# A minibinder against nucleoside 2-deoxyribosyltransferase

The target, nucleoside 2-deoxyribosyltransferase from Candidatus Pacearchaeota (possibly one domain of it): MKQPWIFKMDEKIFIGQAVTGCDFEKIKKESLEIINLLKEKGYHPYCTLCEADSFQSKTKKEKFKHAFNLIDKNDVFLAIVRNENKSEGMLIEIGYSLAKNKRIILMINKNVKNTYLPEMFDETIQFKDSEDLIDKIKELRLKW

The starting 66-residue binder: SAERRRKLARLREFVEEFREAKEEGMDPEIIAGRQAFISKMIEILSDEPDPELDEIRDEFEEIQNQ

Co-folded model of the target and the binder:
Amino acid sequence: MKQPWIFKMDEKIFIGQAVTGCDFEKIKKESLEIINLLKEKGYHPYCTLCEADSFQSKTKKEKFKHAFNLIDKNDVFLAIVRNENKSEGMLIEIGYSLAKNKRIILMINKNVKNTYLPEMFDETIQFKDSEDLIDKIKELRLKW
Amino acid sequence: SAERRRKLARLREFVEEFREAKEEGMDPEIIAGRQAFISKMIEILSDEPDPELDEIRDEFEEIQNQ
């Protein structure tokens, strides 16, 4: 039986998500809920989907530089994959996190048939739907 | 197998995208990200001898040396 994965107390978590093919407003609401749950557990989560208005004018280069700076400053890269549509940007961010030896964790919808992603992560957690994703976040163990 | 064939086809696409990114002079950090992703995929697929993977690996190495 595998041990559940454990973040250290006070770990900084960058949440990376592909939004292609998704309802943006639903994902933003879900992401805020995830952020609040992780904060209640004592973590320091960050998600770019919650940086609404000042981010709009950035060039593609500036957006990547911002994302890489965030990855550098965080302890964990937490990827959330909800469907088969994966952004090129997310794949680059995964690669950057690998090059920087960050702990990378994948939360992936069980219906996604992308078999190459799970093998690339330190830990993979499957979920059935949005409610199960939230339940899986609630089940994360805190360790002092 | 059909799954391995699909992974190899996808890997060829990633290698071509890597070539294009280098030719366009994209930022070193973006190039490093693409390179690390491809390297990991090749590592995973290297669990058995595979001439098609060998060709892909050789092409990837050639691009890295540009």

The site is a largely hydrophobic helical surface on the target, including Phe64, Phe68, Leu91, Ile92, Tyr116 and Met120, bordered by lysines and glutamates. The binder's helix 2 lies across it, while helix 1 and the connecting loop reach its edges.

Every structure and outcome here is computed, with no affinity measurements behind it. Each step is compared with the baseline, the best design so far, and substitutions carry forward only when they produce a new baseline.

## The central patch around Leu91 and Tyr116

Step 1. Once p.Gly33Leu + p.Phe37Val is made, the predicted interaction is severely undermined, and no reliable pose emerges. Binder Gly33 only grazes target Ile92, Gly95 and Tyr96, whereas binder Phe37 nestles among Leu91, Ile94, Tyr116, Leu117 and Met120. Leucine may crowd the first spot, or valine underfill the second.

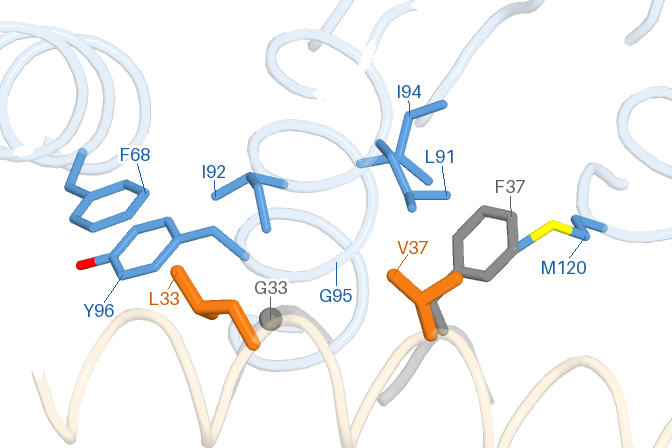
Binder p.Gly33Leu + p.Phe37Val near target Leu91, Ile92 and Gly95, with old side chains gray, new ones orange and target residues blue. Dashes in these pictures mark polar contacts in a single prediction; the discussion ignores those that don't recur across predictions.

Step 2. Here's my read on p.Phe14Tyr: probably a gain in affinity, and it becomes the baseline. The ring still rests against target Leu91 and Tyr116 and now hydrogen-bonds to Tyr116, so the added hydroxyl plausibly explains the gain. Elsewhere, binder Arg6 gains a hydrogen bond to target Asn114, while binder Glu3 loses one to Thr115.

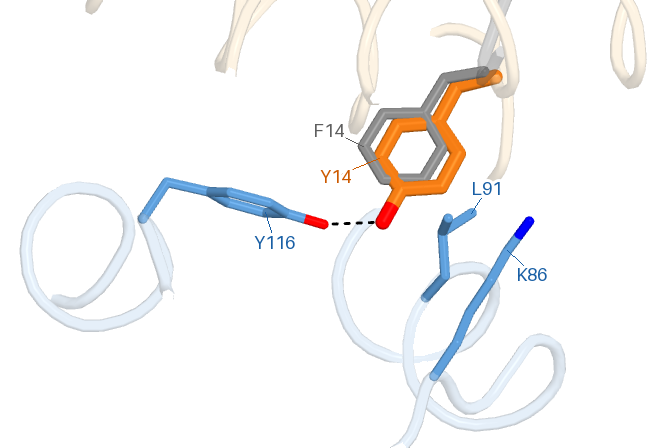
Binder p.Phe14Tyr with target Lys86, Leu91 and Tyr116.

## Helix 2 and the loop before it

Step 3. If p.Asp27Tyr + p.Arg34His goes ahead, the baseline is expected to remain much the better binder. The variant cannot be placed with confidence. In the baseline, binder Asp27 forms a salt bridge with target Lys61, and binder Arg34 forms one with Glu88 while touching Ile92. Losing either could matter.

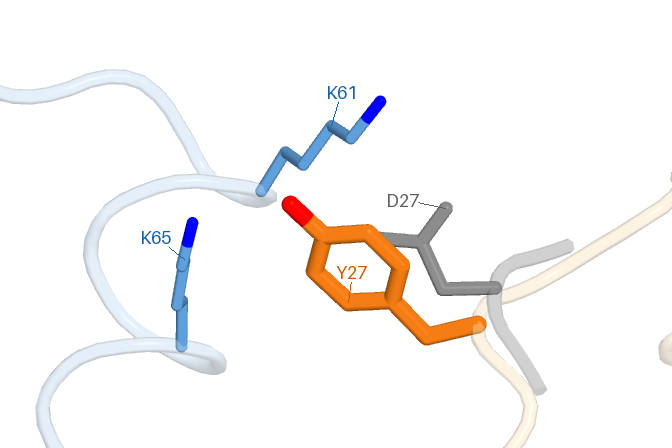
Binder p.Asp27Tyr with target Lys61 and Lys65.

Step 4. Binding-wise, the p.Gly33Asn variant is predicted to be badly impaired, with no settled pose. Binder Gly33 skims target Leu91, Ile92, Gly95 and Tyr96. Asparagine probably brings too much bulk, and an amide needing hydrogen-bond partners, into a close, mostly nonpolar space.

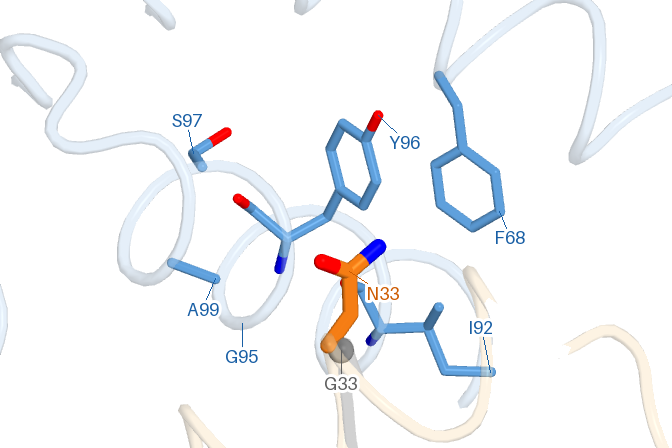
Binder p.Gly33Asn overlaid on the earlier pose, near target Ile92, Gly95 and Tyr96.

Step 5. With p.Tyr14Phe + p.Lys40Glu in place, the modelled interaction is greatly weakened and its geometry uncertain. Binder position 14 gives up the hydroxyl that bonds to target Tyr116, but that merely restores the starting residue. Suspicion therefore falls on binder position 40, where lysine lies against target Leu98 and Met120. Glutamate offers less hydrocarbon and puts negative charge near target Glu119.

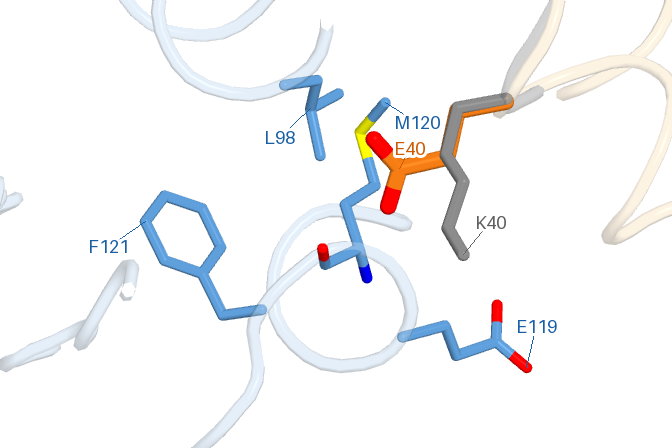
Binder p.Lys40Glu overlaid on the earlier pose, near target Leu98, Glu119 and Met120.

## Binder position 17 and the face of helix 2

Step 6. My read on p.Glu17Asn is a probable large loss in affinity. In the baseline, binder Glu17 makes a salt bridge with target Lys86. Shorter, neutral asparagine cannot reproduce that pairing, which may be why no dependable pose appears.

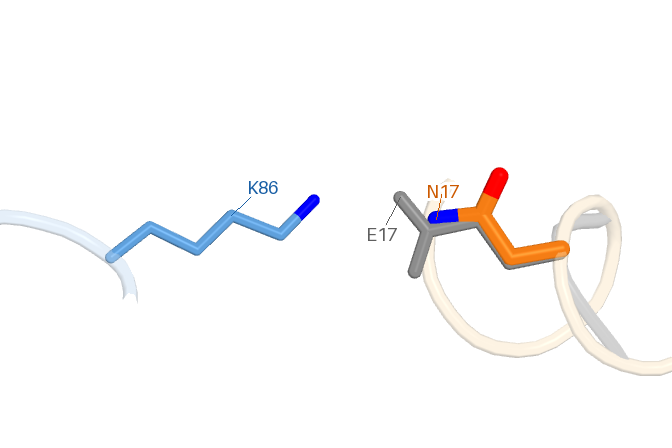
Binder p.Glu17Asn overlaid on the earlier pose, near target Lys86.

Step 7. If p.Glu17Lys + p.Ala36Ile goes ahead, the baseline should bind far better, by prediction. The binder adopts a different pose: its Lys17 brushes target Met9, and its Ile36 meets Lys41 and Gly42. Repulsion from target Lys86 could drive this, as could crowding where binder Ala36 fits against target Gly95 and Ala99.

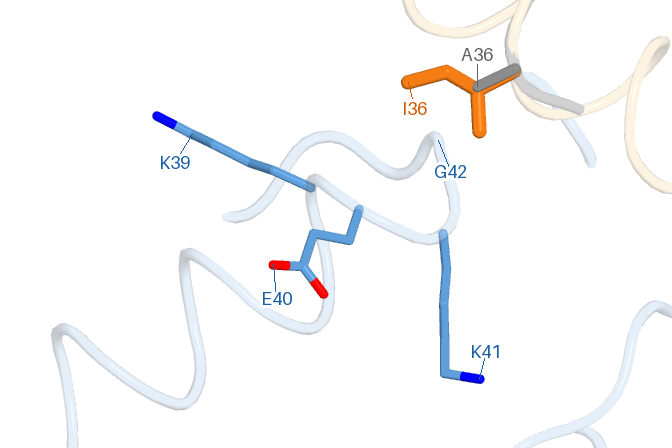
Binder p.Ala36Ile near target Lys41 and Gly42, with the old binder overlaid on the new pose.

Step 8. Computed binding of the p.Arg34Gln variant is heavily impaired. Binder Gln34 still touches target Ile92, but arginine's packing and salt bridge with Glu88 disappear. Binder Glu17 also ends up near that same target acid, and the bond from binder Arg6 to Asn114 is lost. Arginine's charge probably both grips Glu88 and offsets neighboring negative charge.

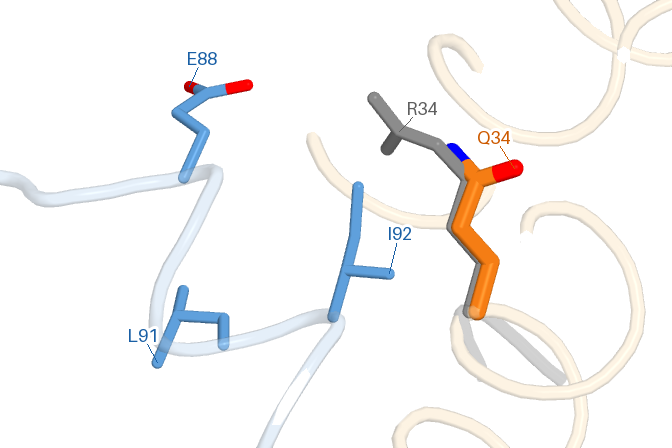
Binder p.Arg34Gln with target Glu88, Leu91 and Ile92.

Step 9. Once p.Lys40Arg is made, the predicted interaction is sharply undermined, leaving no credible pose. The charge is conserved, so charge alone cannot explain the preference for binder Lys40. Its slender chain may fit against target Leu98 and Met120 better than arginine's broad tip, though the contacts do not settle this.

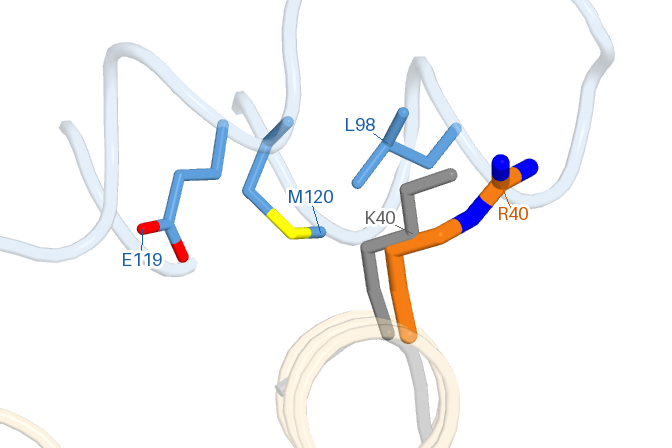
Binder p.Lys40Arg with target Leu98, Glu119 and Met120.

Step 10. For p.Phe37Met, I expect a major loss in affinity, and the binder's placement is unresolved. Methionine is hydrophobic, but its flexible chain probably cannot replace the broad ring wedged among target Leu91, Ile94, Tyr116, Leu117 and Met120.

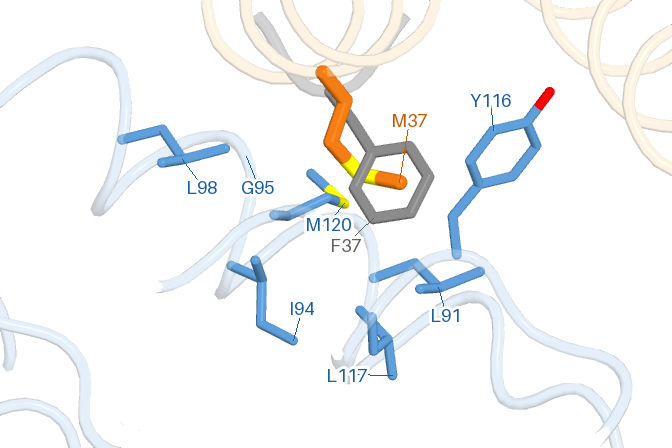
Binder p.Phe37Met with target Leu91, Ile94, Tyr116 and Met120.

## The charged edge at Lys86 and Glu88

Step 11. If p.Glu17Pro goes ahead, the baseline is predicted to stay far ahead. No convincing complex forms in the model. Like the other replacements of binder Glu17, proline removes the acid facing target Lys86. Lacking a backbone NH, it may also distort helix 1.

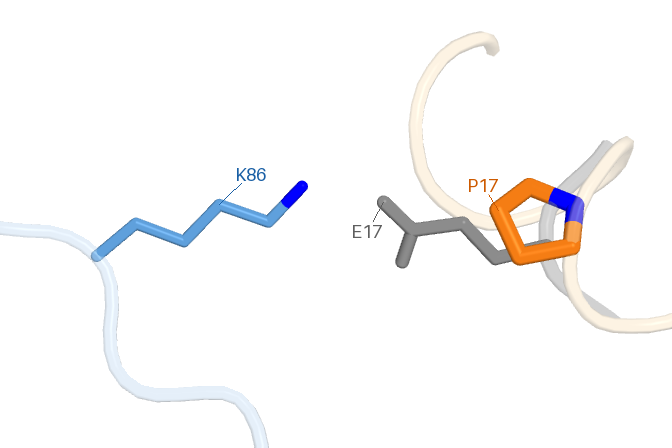
Binder p.Glu17Pro overlaid on the earlier pose, near target Lys86.

Step 12. In modelled binding, the p.Glu13Lys variant is severely impaired and lacks a clear pose. Binder Glu13, one helical turn from Glu17, also pairs with target Lys86. Reversing its charge presumably turns attraction into repulsion.

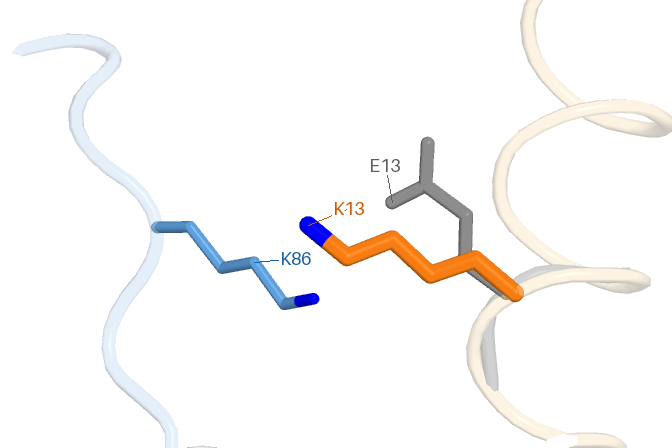
Binder p.Glu13Lys overlaid on the earlier pose, near target Lys86.

Step 13. Once p.Glu13Gly + p.Arg34Phe is made, the computed interaction is greatly undermined, without a trustworthy pose. The binder gives up the charges that pair these positions with target Lys86 and Glu88, and glycine may loosen helix 1. The individual costs cannot be separated.

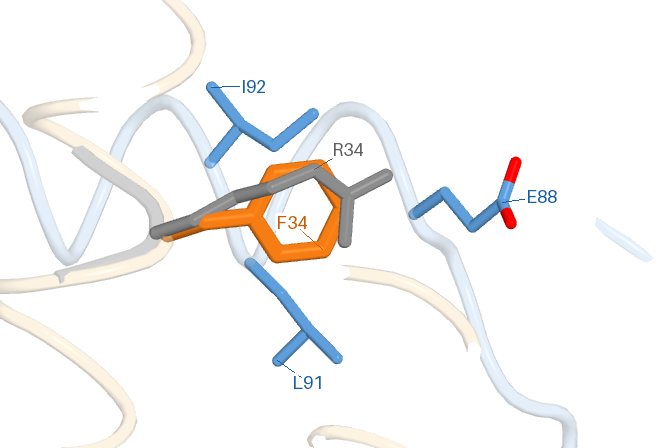
Binder p.Arg34Phe with target Glu88, Leu91 and Ile92.

## From the Met120 end to the connecting loop

Step 14. Here's my read on p.Ile44Glu: probably a steep loss in affinity, with the pose left uncertain. Binder Ile44 leans on target Glu119 and Met120. Glutamate would trade a hydrophobic contact for an acid beside another acid, a likely source of repulsion.

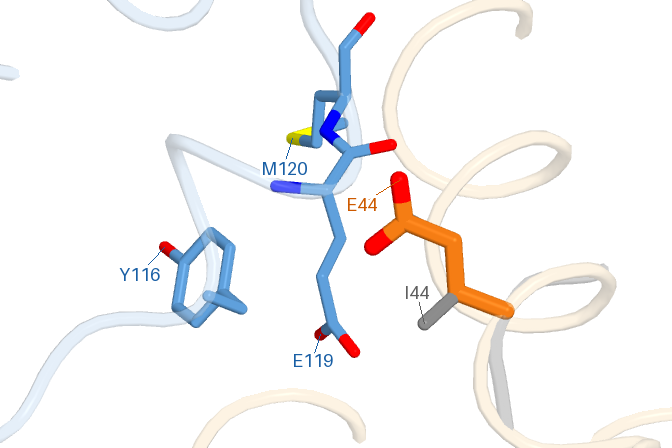
Binder p.Ile44Glu overlaid on the earlier pose, near target Tyr116, Glu119 and Met120.

Step 15. If p.Phe37Leu goes ahead, the baseline remains the stronger predicted binder by a wide margin. The variant finds no definite placement. Like methionine and valine, leucine keeps the hydrophobicity but loses the ring, suggesting that the target pocket between Leu91 and Met120 needs phenylalanine's size and flat shape.

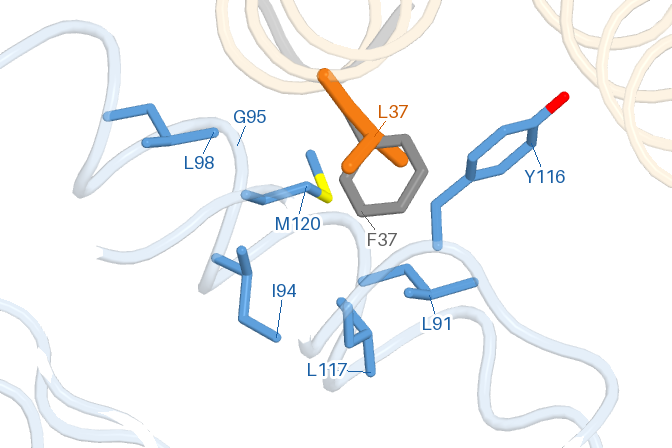
Binder p.Phe37Leu with target Leu91, Ile94, Tyr116 and Met120.

Step 16. Binding-wise, p.Glu17Tyr + p.Asp27Tyr is predicted to be badly impaired, and its pose is in doubt. Two binder acids, paired with target Lys86 and Lys61 respectively, become bulky neutral rings. Removing Glu17 alone is already costly, so this says little about position 27.

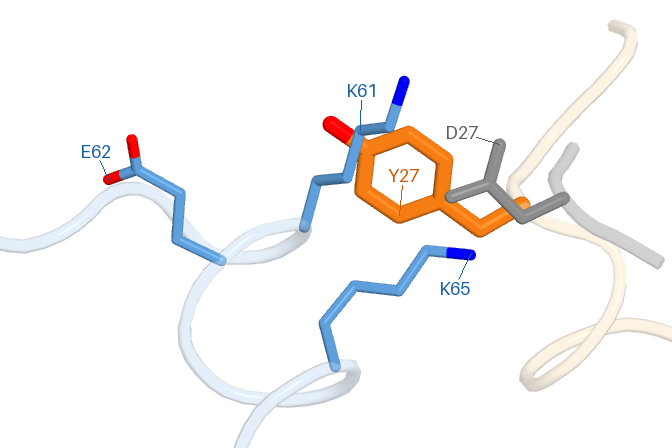
Binder p.Asp27Tyr overlaid on the earlier pose, near target Lys61 and Lys65.

## Around Phe68, Lys86 and Tyr116

Step 17. Once p.Glu23Arg + p.Gly33Ala is made, the predicted interaction is greatly strengthened, and both substitutions enter the baseline. Binder Ala33 sits snugly against target Phe68, Ile92 and Tyr96. Its methyl plausibly fills a gap too small for leucine or asparagine, and alanine also favors helices. Binder position 23 makes no lasting target contact before or after, but neither substitution is tested alone, so credit remains uncertain. Nearby, binder Asp27 gains contact with target Lys65 and binder Ile30 with Lys61, while binder Glu29 leaves Tyr96.

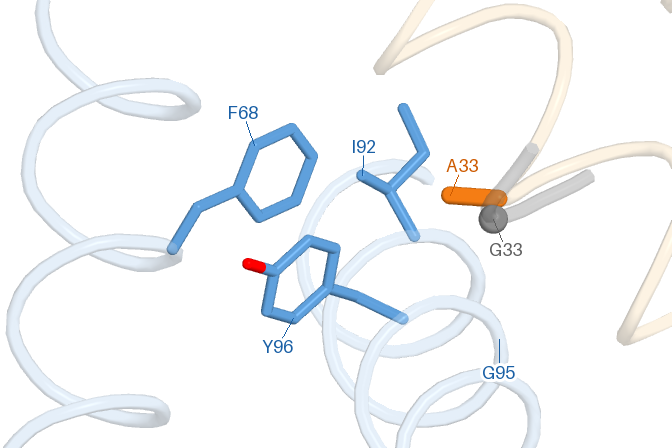
Binder p.Gly33Ala with target Phe68, Ile92, Gly95 and Tyr96.

Step 18. My read on p.Glu13Asp is probably no real difference in affinity, so the baseline keeps Glu13. The shorter acid retains the salt bridge with target Lys86, and binder Lys7 picks up contact with target Thr115. Charge seems to matter more than length here.

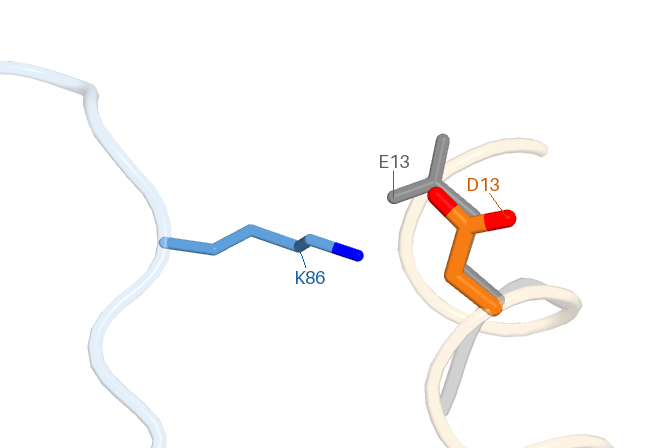
Binder p.Glu13Asp with target Lys86.

Step 19. If p.Tyr14Ala + p.Lys40Asn goes ahead, the baseline is expected to bind far better. The variant yields no reliable arrangement. Binder position 14 sheds the ring that meets target Lys86, Leu91 and Tyr116, along with its hydrogen bond, while position 40 loses the long chain against Leu98 and Met120. Either could be responsible.

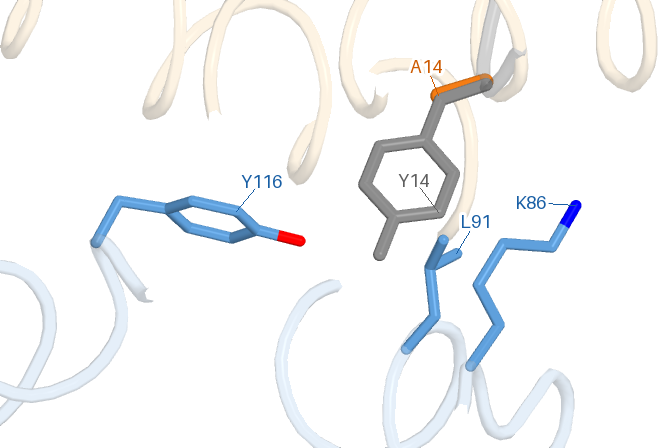
Binder p.Tyr14Ala overlaid on the earlier pose, near target Lys86, Leu91 and Tyr116.

## The whole interface

The best design carries p.Phe14Tyr + p.Glu23Arg + p.Gly33Ala. It is predicted to bind far better than the start, with a confidently modelled interface.

Its sequence: SAERRRKLARLREYVEEFREAKREGMDPEIIAARQAFISKMIEILSDEPDPELDEIRDEFEEIQNQ

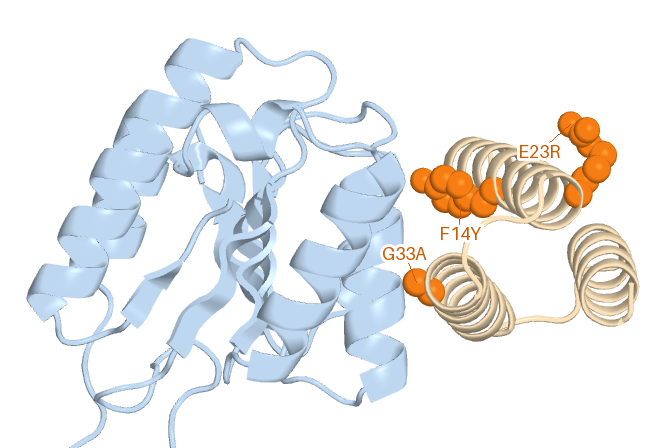
The final complex, with the target pale blue, the binder pale orange and side chains that differ from the start as orange spheres.

The predictions favor a closely fitted hydrophobic center. Binder Phe37 fills the target pocket around Leu91 and Met120, and Tyr14 adds a ring and a hydrogen bond at target Tyr116. Small side chains seem to suit binder positions 33 and 36, facing the target's Gly95 helix, although alanine's benefit at 33 and isoleucine's cost at 36 are seen only in pairs. Binder Lys40 and Ile44 cover target Met120, with lysine preferred even over arginine at 40.

Around that center, the predictions favor complementary charges: glutamate or aspartate at binder position 13 and glutamate at 17 for target Lys86, and Arg34 for target Glu88. Binder Asp27 pairs with target Lys65 in the final model, though it is never changed alone. What they disfavor is losing the ring at 37, putting anything larger than alanine at 33, removing or reversing those paired charges, and placing acids at 40 or 44, near target Glu119.